# Antibody Edits Against Pro-resilin-like 113

The surface covered by this antibody Fv was a stretch of β-strands and an adjoining arginine-rich tail on Pro-resilin-like 113, from Pleocyemata. The strands presented a mixture of nonpolar, aromatic and charged side chains.

Target: MIAPAAYEYQYGVLDDESGNDFGHEESRNDQATSGRYYVLLPDGRVQTVLYSVNGEEGFVADVSYARRR

Starting antibody: VH: EVQLLESGGGLVQPGGSLRLSCGASGFIFSYYAMSWVRQAPQKGLEWVSGISSRGSTINYADSVKGRFTISRDNSRNTVYLQMNSLRAEDTAIYYCAKLLDFYWDDEPSGWFDPWGQGTLVTVSS VL: DIVMTQSPDSLAVSLGERATINCKSSQSLYDDDTDDNYLAWYQQKPGQPPKVLISWASDRESGVPDRFSGSGSGTDFTLTINSLQAEDVAVYFCQQAYDNTPTFGQGTRLEIK

The predicted pose of the binder on its target:
């Protein structure tokens, strides 16, 4: 028998001098993984990605490009 | 195609209650914040309430605080509005609306597109 | 609440001509940190729900014809429809999202003269 995988993590970076602003969080319980991340792009927009991986369905994601708020 | 379908409207006496439902399809429902916006013939558009994609943040217009409760069930792709202590001024068409984009902060404010076709609520003696 | 006031309340414009609708907010919708204005324009055709046309004061949404444009900053905003078409008969609303309690203008009814 294989023990179910279980974890979660998150991190963020915000540094005005370098212009970096990005973050990520993810959790997994057995075969279900989901997470989200964002990154401030050079043009000032924020790319936000929501995703999940669940068994045979594979990687499912959606992306938003929106103004920083 | 994104579709939003409201139901549960009707005629109710002042002080009564109604529960509105909005079924969603054509997009990943759990990724988007949702709102209720109402439109009365003589008052125009009024935002009523919004709920974040995970249900962790909820906002209400002052006119409905304490009387209305928004909720969602992501497993059923449905958002709800429980309306209690209804008043004549609550008479309107109630629209379910999807937030256009999603954001890292998951706040339920922003631009709304699409909207459902609406369900009529009439509060009258 | 931020009060949104539109002018005029109604107007009639000939086909092919320019229509101009103004929206004024009771406080600035401009964010110094992002250099953005928190205003959108919606179109509501008869018997239909509203549809977003313009976001962030000037960004035309996907599928919206080039004849629609938004401009302005701070407290004063304008929706312009160049070369009016018959299908543009609608009520137009501005909406702010500067705070957590979005509010709409009272609407401007546009008709063909």
């Amino acid at each position: 028998m294989i023990a179910p995988a279980a974890y979660e993590y998150q991190y963020g970076v915000l540094d005005d001098e370098s212009g970096n602003d990005f973050g990520h969080e993810e959790s997994r319980n057995d075969q279900a993984t989901s997470g989200r991340y964002y990154v401030l792009l050079p043009d000032g927009r924020v790319q936000t990605v929501l995703y999940s991986v669940n068994g045979e369905e594979g990687f499912v994601a959606d992306v938003s490009y929106a103004r920083r708020r | 195609e994104v579709q939003l379908l409201e139901s549960g409207g009707g005629l109710v006496q002042p002080g009564g209650s109604l529960r509105l439902s909005c079924g969603a399809s054509g997009f990943i429902f759990s990724y988007y914040a949702m709102s209720w916006v109402r439109q009365a013939p003589q008052k125009g558009l009024e935002w009523v309430s919004g709920i974040s994609s995970r249900g962790s943040t909820i906002n209400y217009a002052d006119s409905v605080k304490g009387r209305f409760t928004i909720s969602r069930d992501n497993s059923r792709n449905t958002v709800y509005l429980q309306m209690n202590s209804l008043r004549a001024e609550d008479t309107a068409i109630y629209y379910c609306a999807k937030l256009l984009d999603f954001y890292w902060d998951d706040e339920p404010s922003g631009w709304f597109d699409p909207w459902g076709q609406g369900t009529l609520v009439t509060v009258s003696s | 609440d931020i009060v949104m006031t539109q002018s005029p309340d109604s107007l009639a414009v000939s086909l092919g001509e320019r229509a101009t609708i103004n929206c004024k907010s009771s406080q600035s919708l401009y964010d110094d940190d992002t250099d953005d204005n928190y205003l959108a324009w919606y179109q509501q055709k008869p018997g239909q729900p509203p549809k977003v046309l313009i976001s962030w004061a000037s960004d035309r949404e996907s599928g919206v014809p080039d004849r629609f444009s938004g401009s302005g900053s701070g407290t004063d905003f304008t929706l312009t429809i160049n070369s009016l078409q018959a299908e543009d008969v609608a009520v137009y609303f501005c909406q702010q999202a500067y705070d957590n309690t979005p509010t709409f203008g009272q609407g401007t009814r546009l008709e063909i003269k």

All structures and effects on binding were computed predictions, not measurements. Antibody residues are marked HC (heavy chain) or LC (light chain), and unmarked residues belong to the target. Numbering is sequential along each chain. Each variant was made from, and compared with, the baseline, meaning the best design so far.

## 1. HC p.Tyr31Met

HC p.Tyr31Met was predicted to weaken binding. In CDR-H1, methionine lay against Leu50 and Asp62 as tyrosine had, and HC Ile28 gained contact with Asp62. However, HC Phe102 lost its packing on Leu50 and Asp62 and its backbone hydrogen bond to Ser64, suggesting that the cost arose in a neighbouring loop.

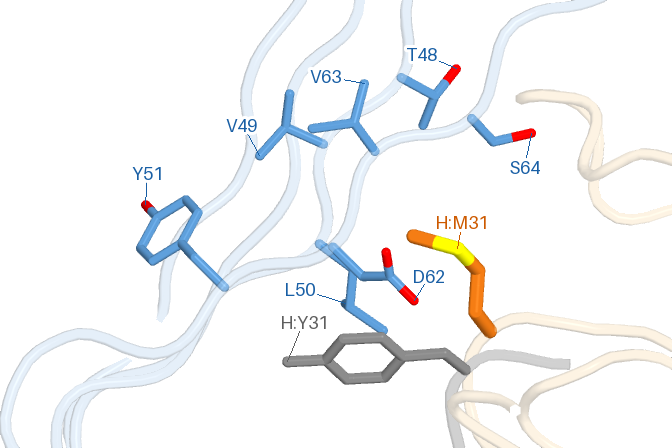
HC p.Tyr31Met near Leu50 and Asp62, with the old side chain gray, the new one orange and target residues blue. Here and below, any dashes link polar atoms that lie close in one sampled model; the text counts only contacts that most of the models share.

## 2. HC p.Asp105Lys and HC p.Glu107Lys

With HC p.Asp105Lys and HC p.Glu107Lys, modelled binding deteriorated. Both CDR-H3 residues had held Arg69, the aspartate by a salt bridge and the glutamate by a backbone hydrogen bond. The variant could not be placed reliably. Repulsion from the basic tail was plausible, but neither edit was tested alone.

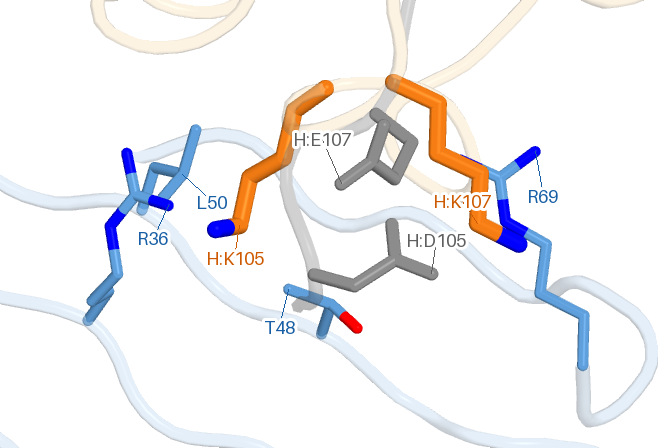
HC p.Asp105Lys and HC p.Glu107Lys overlaid on the earlier pose, with Arg36 and Arg69.

## 3. HC p.Phe102Lys

HC p.Phe102Lys was a predicted setback. This CDR-H3 phenylalanine had covered a patch formed by Thr48, Leu50, Asp62, Val63 and Ser64. Lysine gave no dependable binding arrangement, perhaps because burying a charge on this partly nonpolar surface was costly.

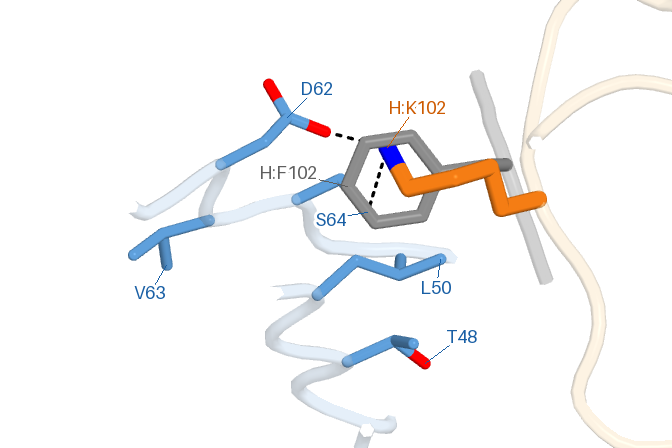
HC p.Phe102Lys with Thr48, Leu50 and Asp62 to Ser64.

## 4. HC p.Tyr103Arg

Once HC p.Tyr103Arg was in the sequence, expected affinity was far lower. The CDR-H3 tyrosine had rested on Ala66 and Arg69, whereas the variant's position was uncertain. The edit probably both removed useful ring packing and brought positive charge toward the positive tail.

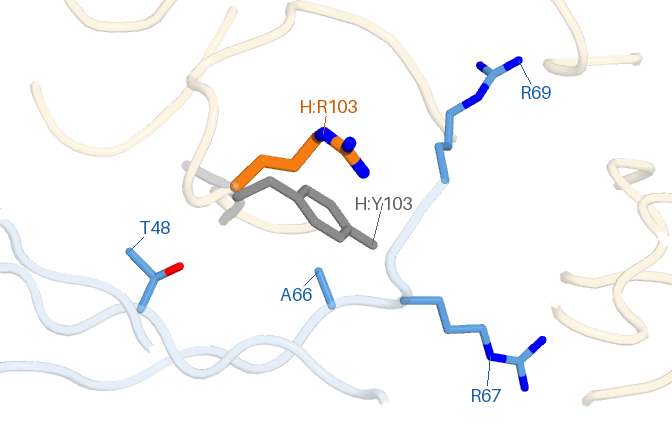
HC p.Tyr103Arg with Ala66, Arg67 and Arg69.

## 5. HC p.Tyr31Phe and HC p.Trp104Phe

With HC p.Tyr31Phe and HC p.Trp104Phe, the computed interaction gained strength, and this variant became the baseline. Lacking the hydroxyl, HC Phe31 kept Leu50 and Asp62 and also reached Tyr51, Val60 and Ala61.

In CDR-H3, HC Phe104 retained the tryptophan's contacts with His24, Glu25, Arg36, Tyr37 and Tyr38 and added Gly23. Both it and HC Tyr103 gained backbone hydrogen bonds to Arg36. The smaller side chains may have let the loops settle closer, although the benefit could not be assigned to either edit.

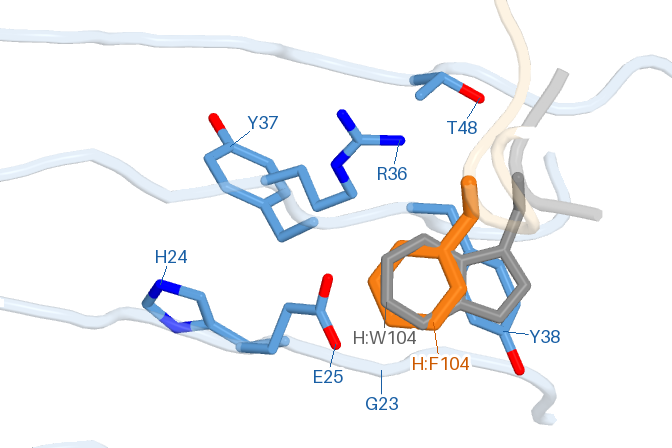
HC p.Trp104Phe with Gly23 to Glu25 and Arg36 to Tyr38.

## 6. HC p.Phe102Leu

HC p.Phe102Leu was predicted to strengthen binding and was carried forward. Leucine covered the same patch around Thr48 and Leu50 and preserved the backbone hydrogen bond to Ser64. Meanwhile, HC Phe31 gained packing on Ser52, and HC Tyr32 on Asp62. A more compact nonpolar residue apparently allowed CDR-H1 to sit more snugly.

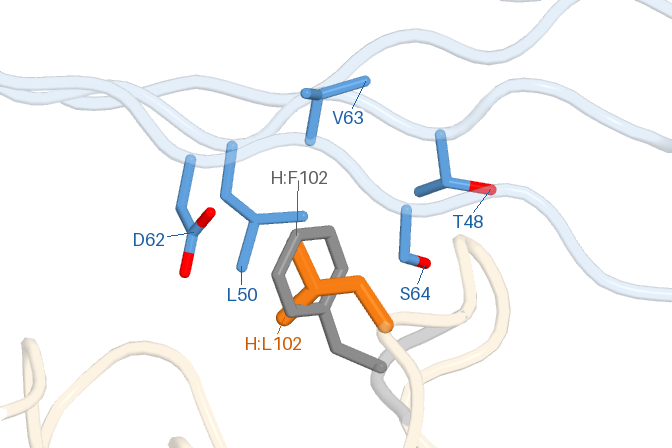
HC p.Phe102Leu with Thr48, Leu50 and Asp62 to Ser64.

## 7. HC p.Leu102Tyr

Relative to the new baseline, modelled binding deteriorated sharply with HC p.Leu102Tyr. Tyrosine still touched Thr48 and Leu50, but exchanged Asp62, Val63 and Ser64 for packing and a hydrogen bond with Arg36. CDR-H1 also lost packing on Ser52, Ala61 and, through HC Tyr32, Asp62. The new bond seemingly could not compensate for the poorer fit.

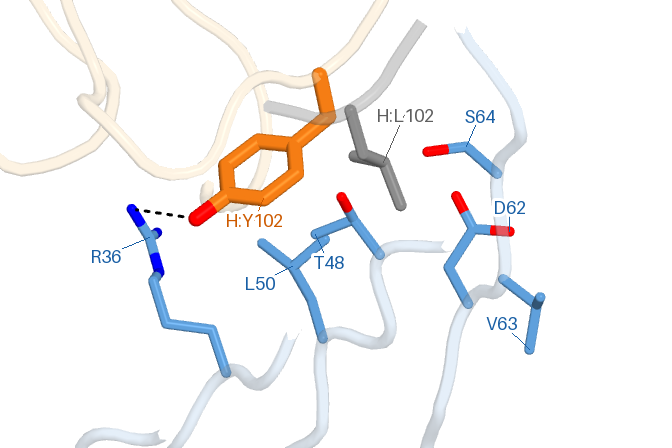
HC p.Leu102Tyr with Arg36, Thr48, Leu50 and Ser64.

## 8. HC p.Tyr32Pro

HC p.Tyr32Pro was a large predicted setback. The CDR-H1 tyrosine had both packed against Asp62 and hydrogen-bonded to it, and no convincing complex emerged with proline. Proline cannot donate a hydrogen bond, and its constrained backbone may also have distorted the loop.

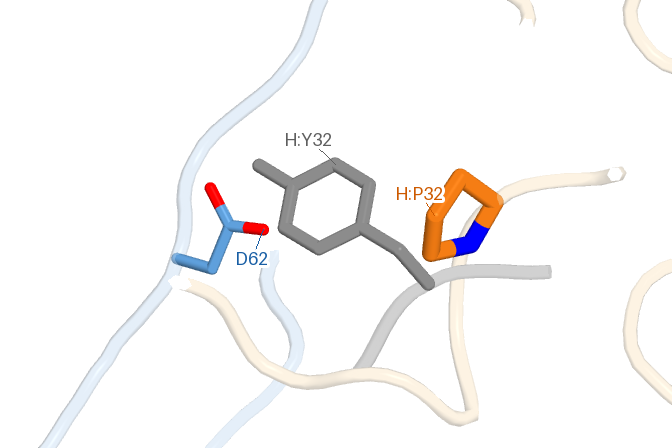
HC p.Tyr32Pro with Asp62.

## 9. HC p.Tyr103Ile

With HC p.Tyr103Ile in place, expected affinity was lower. The backbone hydrogen bond to Arg36 survived, but packing on Ala66 and Arg69 disappeared. HC Asp101 also lost Ala66, while HC Asp105 and HC Glu107 lost their bonds to Arg69. Together with variant 4, this suggested that the tyrosine helped hold the tail against CDR-H3.

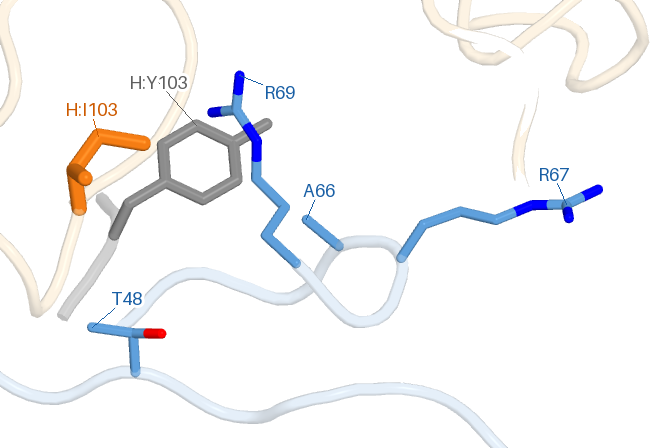
HC p.Tyr103Ile with Ala66, Arg67 and Arg69.

## 10. LC p.Asp59Gly

The computed interaction of the LC p.Asp59Gly variant lost much of the baseline's strength. In CDR-L2, aspartate had formed salt bridges with Arg45 and Arg67, whereas glycine only grazed Arg67. Packing of HC Tyr32 on Asp62 and LC Tyr38 on Arg69 also vanished. Lost charge pairing was the likeliest cause.

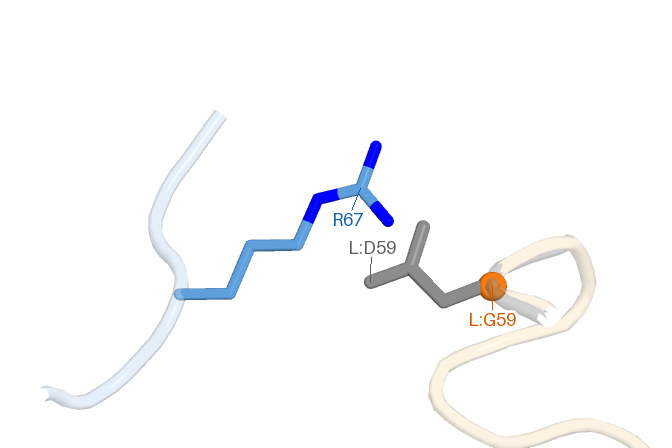
LC p.Asp59Gly with Arg67, the earlier binder overlaid on the new pose.

## 11. HC p.Leu102Arg

HC p.Leu102Arg was predicted to weaken binding greatly. Leucine had fitted the patch around Thr48 and Leu50, but arginine left the antibody without a reliable placement. As with lysine, a long, positive side chain appeared unsuitable here despite the nearby Asp62.

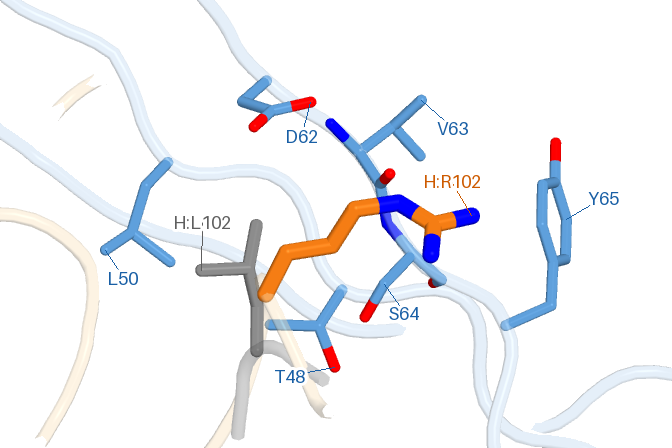
HC p.Leu102Arg overlaid on the earlier pose, with Thr48, Leu50 and Asp62 to Tyr65.

## 12. HC p.Leu102Phe and LC p.Tyr38Trp

With HC p.Leu102Phe and LC p.Tyr38Trp, modelled binding deteriorated. Phenylalanine kept the leucine's contacts, the CDR-L1 tryptophan still met Arg69, and LC Thr34 gained Arg67. However, HC Asp101 lost Ala66, and the CDR-H1 packing gained in variant 6 disappeared. That earlier comparison pointed to phenylalanine as a contributor, while the tryptophan's effect remained unknown.

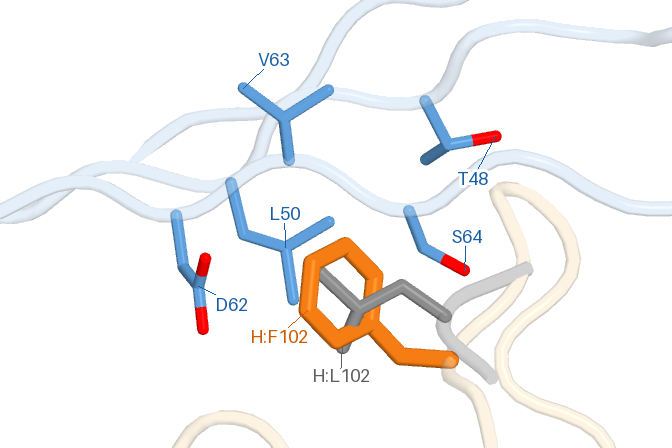
HC p.Leu102Phe with Thr48, Leu50 and Asp62 to Ser64.

## 13. LC p.Ser58Gly

LC p.Ser58Gly was predicted to be roughly neutral and was not retained. The CDR-L2 serine had only brushed Arg67, and glycine made no consistent contact. Unlike the adjacent LC Asp59, this side chain seemed to contribute little.

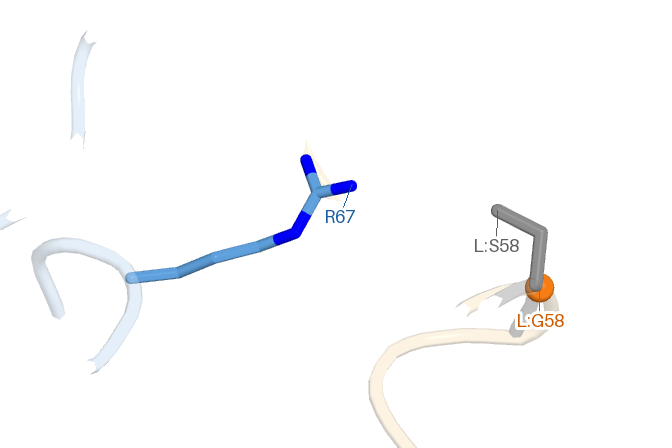
LC p.Ser58Gly with Arg67.

## 14. HC p.Phe104Leu

Once HC p.Phe104Leu was introduced, expected affinity was far lower. Phenylalanine had spanned Gly23 to Glu25 and Arg36 to Tyr38, and leucine yielded no trustworthy arrangement. Since tryptophan had also occupied this site, a flat aromatic face probably mattered more than hydrophobicity alone.

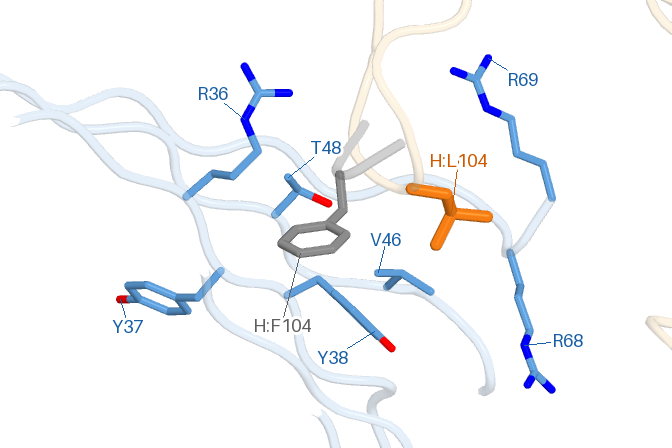
HC p.Phe104Leu overlaid on the earlier pose, with Arg36, Tyr37 and Tyr38.

## 15. LC p.Tyr38Gln

The computed interaction of the LC p.Tyr38Gln variant kept about the same strength, so the baseline stood. Tyrosine had lain against Arg69, which glutamine scarcely reached. This ring contact therefore appeared dispensable.

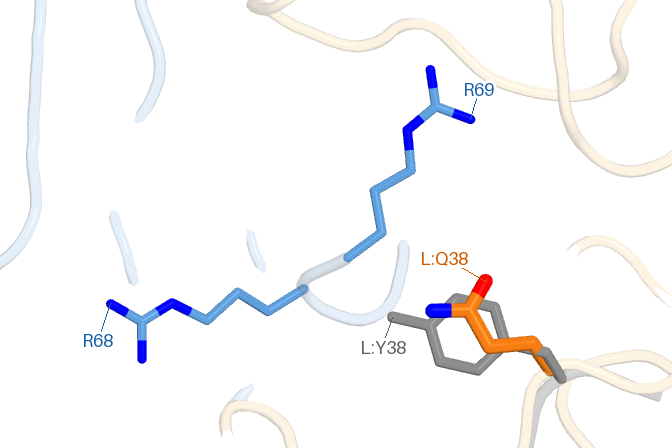
LC p.Tyr38Gln with Arg68 and Arg69.

## The resulting design

The best design was variant 6, carrying HC p.Tyr31Phe, HC p.Phe102Leu and HC p.Trp104Phe. It was predicted to bind far better than the starting antibody, and its interface was modelled with confidence.

Final antibody: VH: EVQLLESGGGLVQPGGSLRLSCGASGFIFSFYAMSWVRQAPQKGLEWVSGISSRGSTINYADSVKGRFTISRDNSRNTVYLQMNSLRAEDTAIYYCAKLLDLYFDDEPSGWFDPWGQGTLVTVSS VL: DIVMTQSPDSLAVSLGERATINCKSSQSLYDDDTDDNYLAWYQQKPGQPPKVLISWASDRESGVPDRFSGSGSGTDFTLTINSLQAEDVAVYFCQQAYDNTPTFGQGTRLEIK

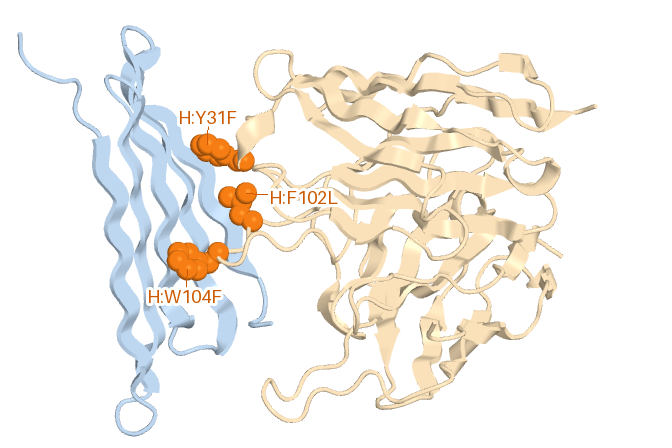
The final complex, with the target pale blue, the binder pale orange and the side chains that differ from the start as orange spheres.

## What the target favored

On the strands, the predictions favored nonpolar side chains matched in shape to each patch. Leucine suited HC 102, over Thr48 and Leu50, better than phenylalanine and far better than tyrosine. HC 104 instead called for an aromatic ring across the His24 and Arg36 strands. Phenylalanine there and at HC 31 was the best pairing tried, with HC Tyr32 retained against Asp62.

Around the basic tail, the predictions favored tyrosine at HC 103 and acidic partners for the arginines, most clearly LC Asp59 for Arg45 and Arg67, and probably HC Asp105 for Arg69. LC 38 and LC 58 each tolerated a smaller residue. The changes to avoid were positive charge at HC 102, HC 103 or jointly at HC 105 and HC 107, proline at HC 32, removal of the acid at LC 59, and loss of the ring at HC 31, HC 103 or HC 104.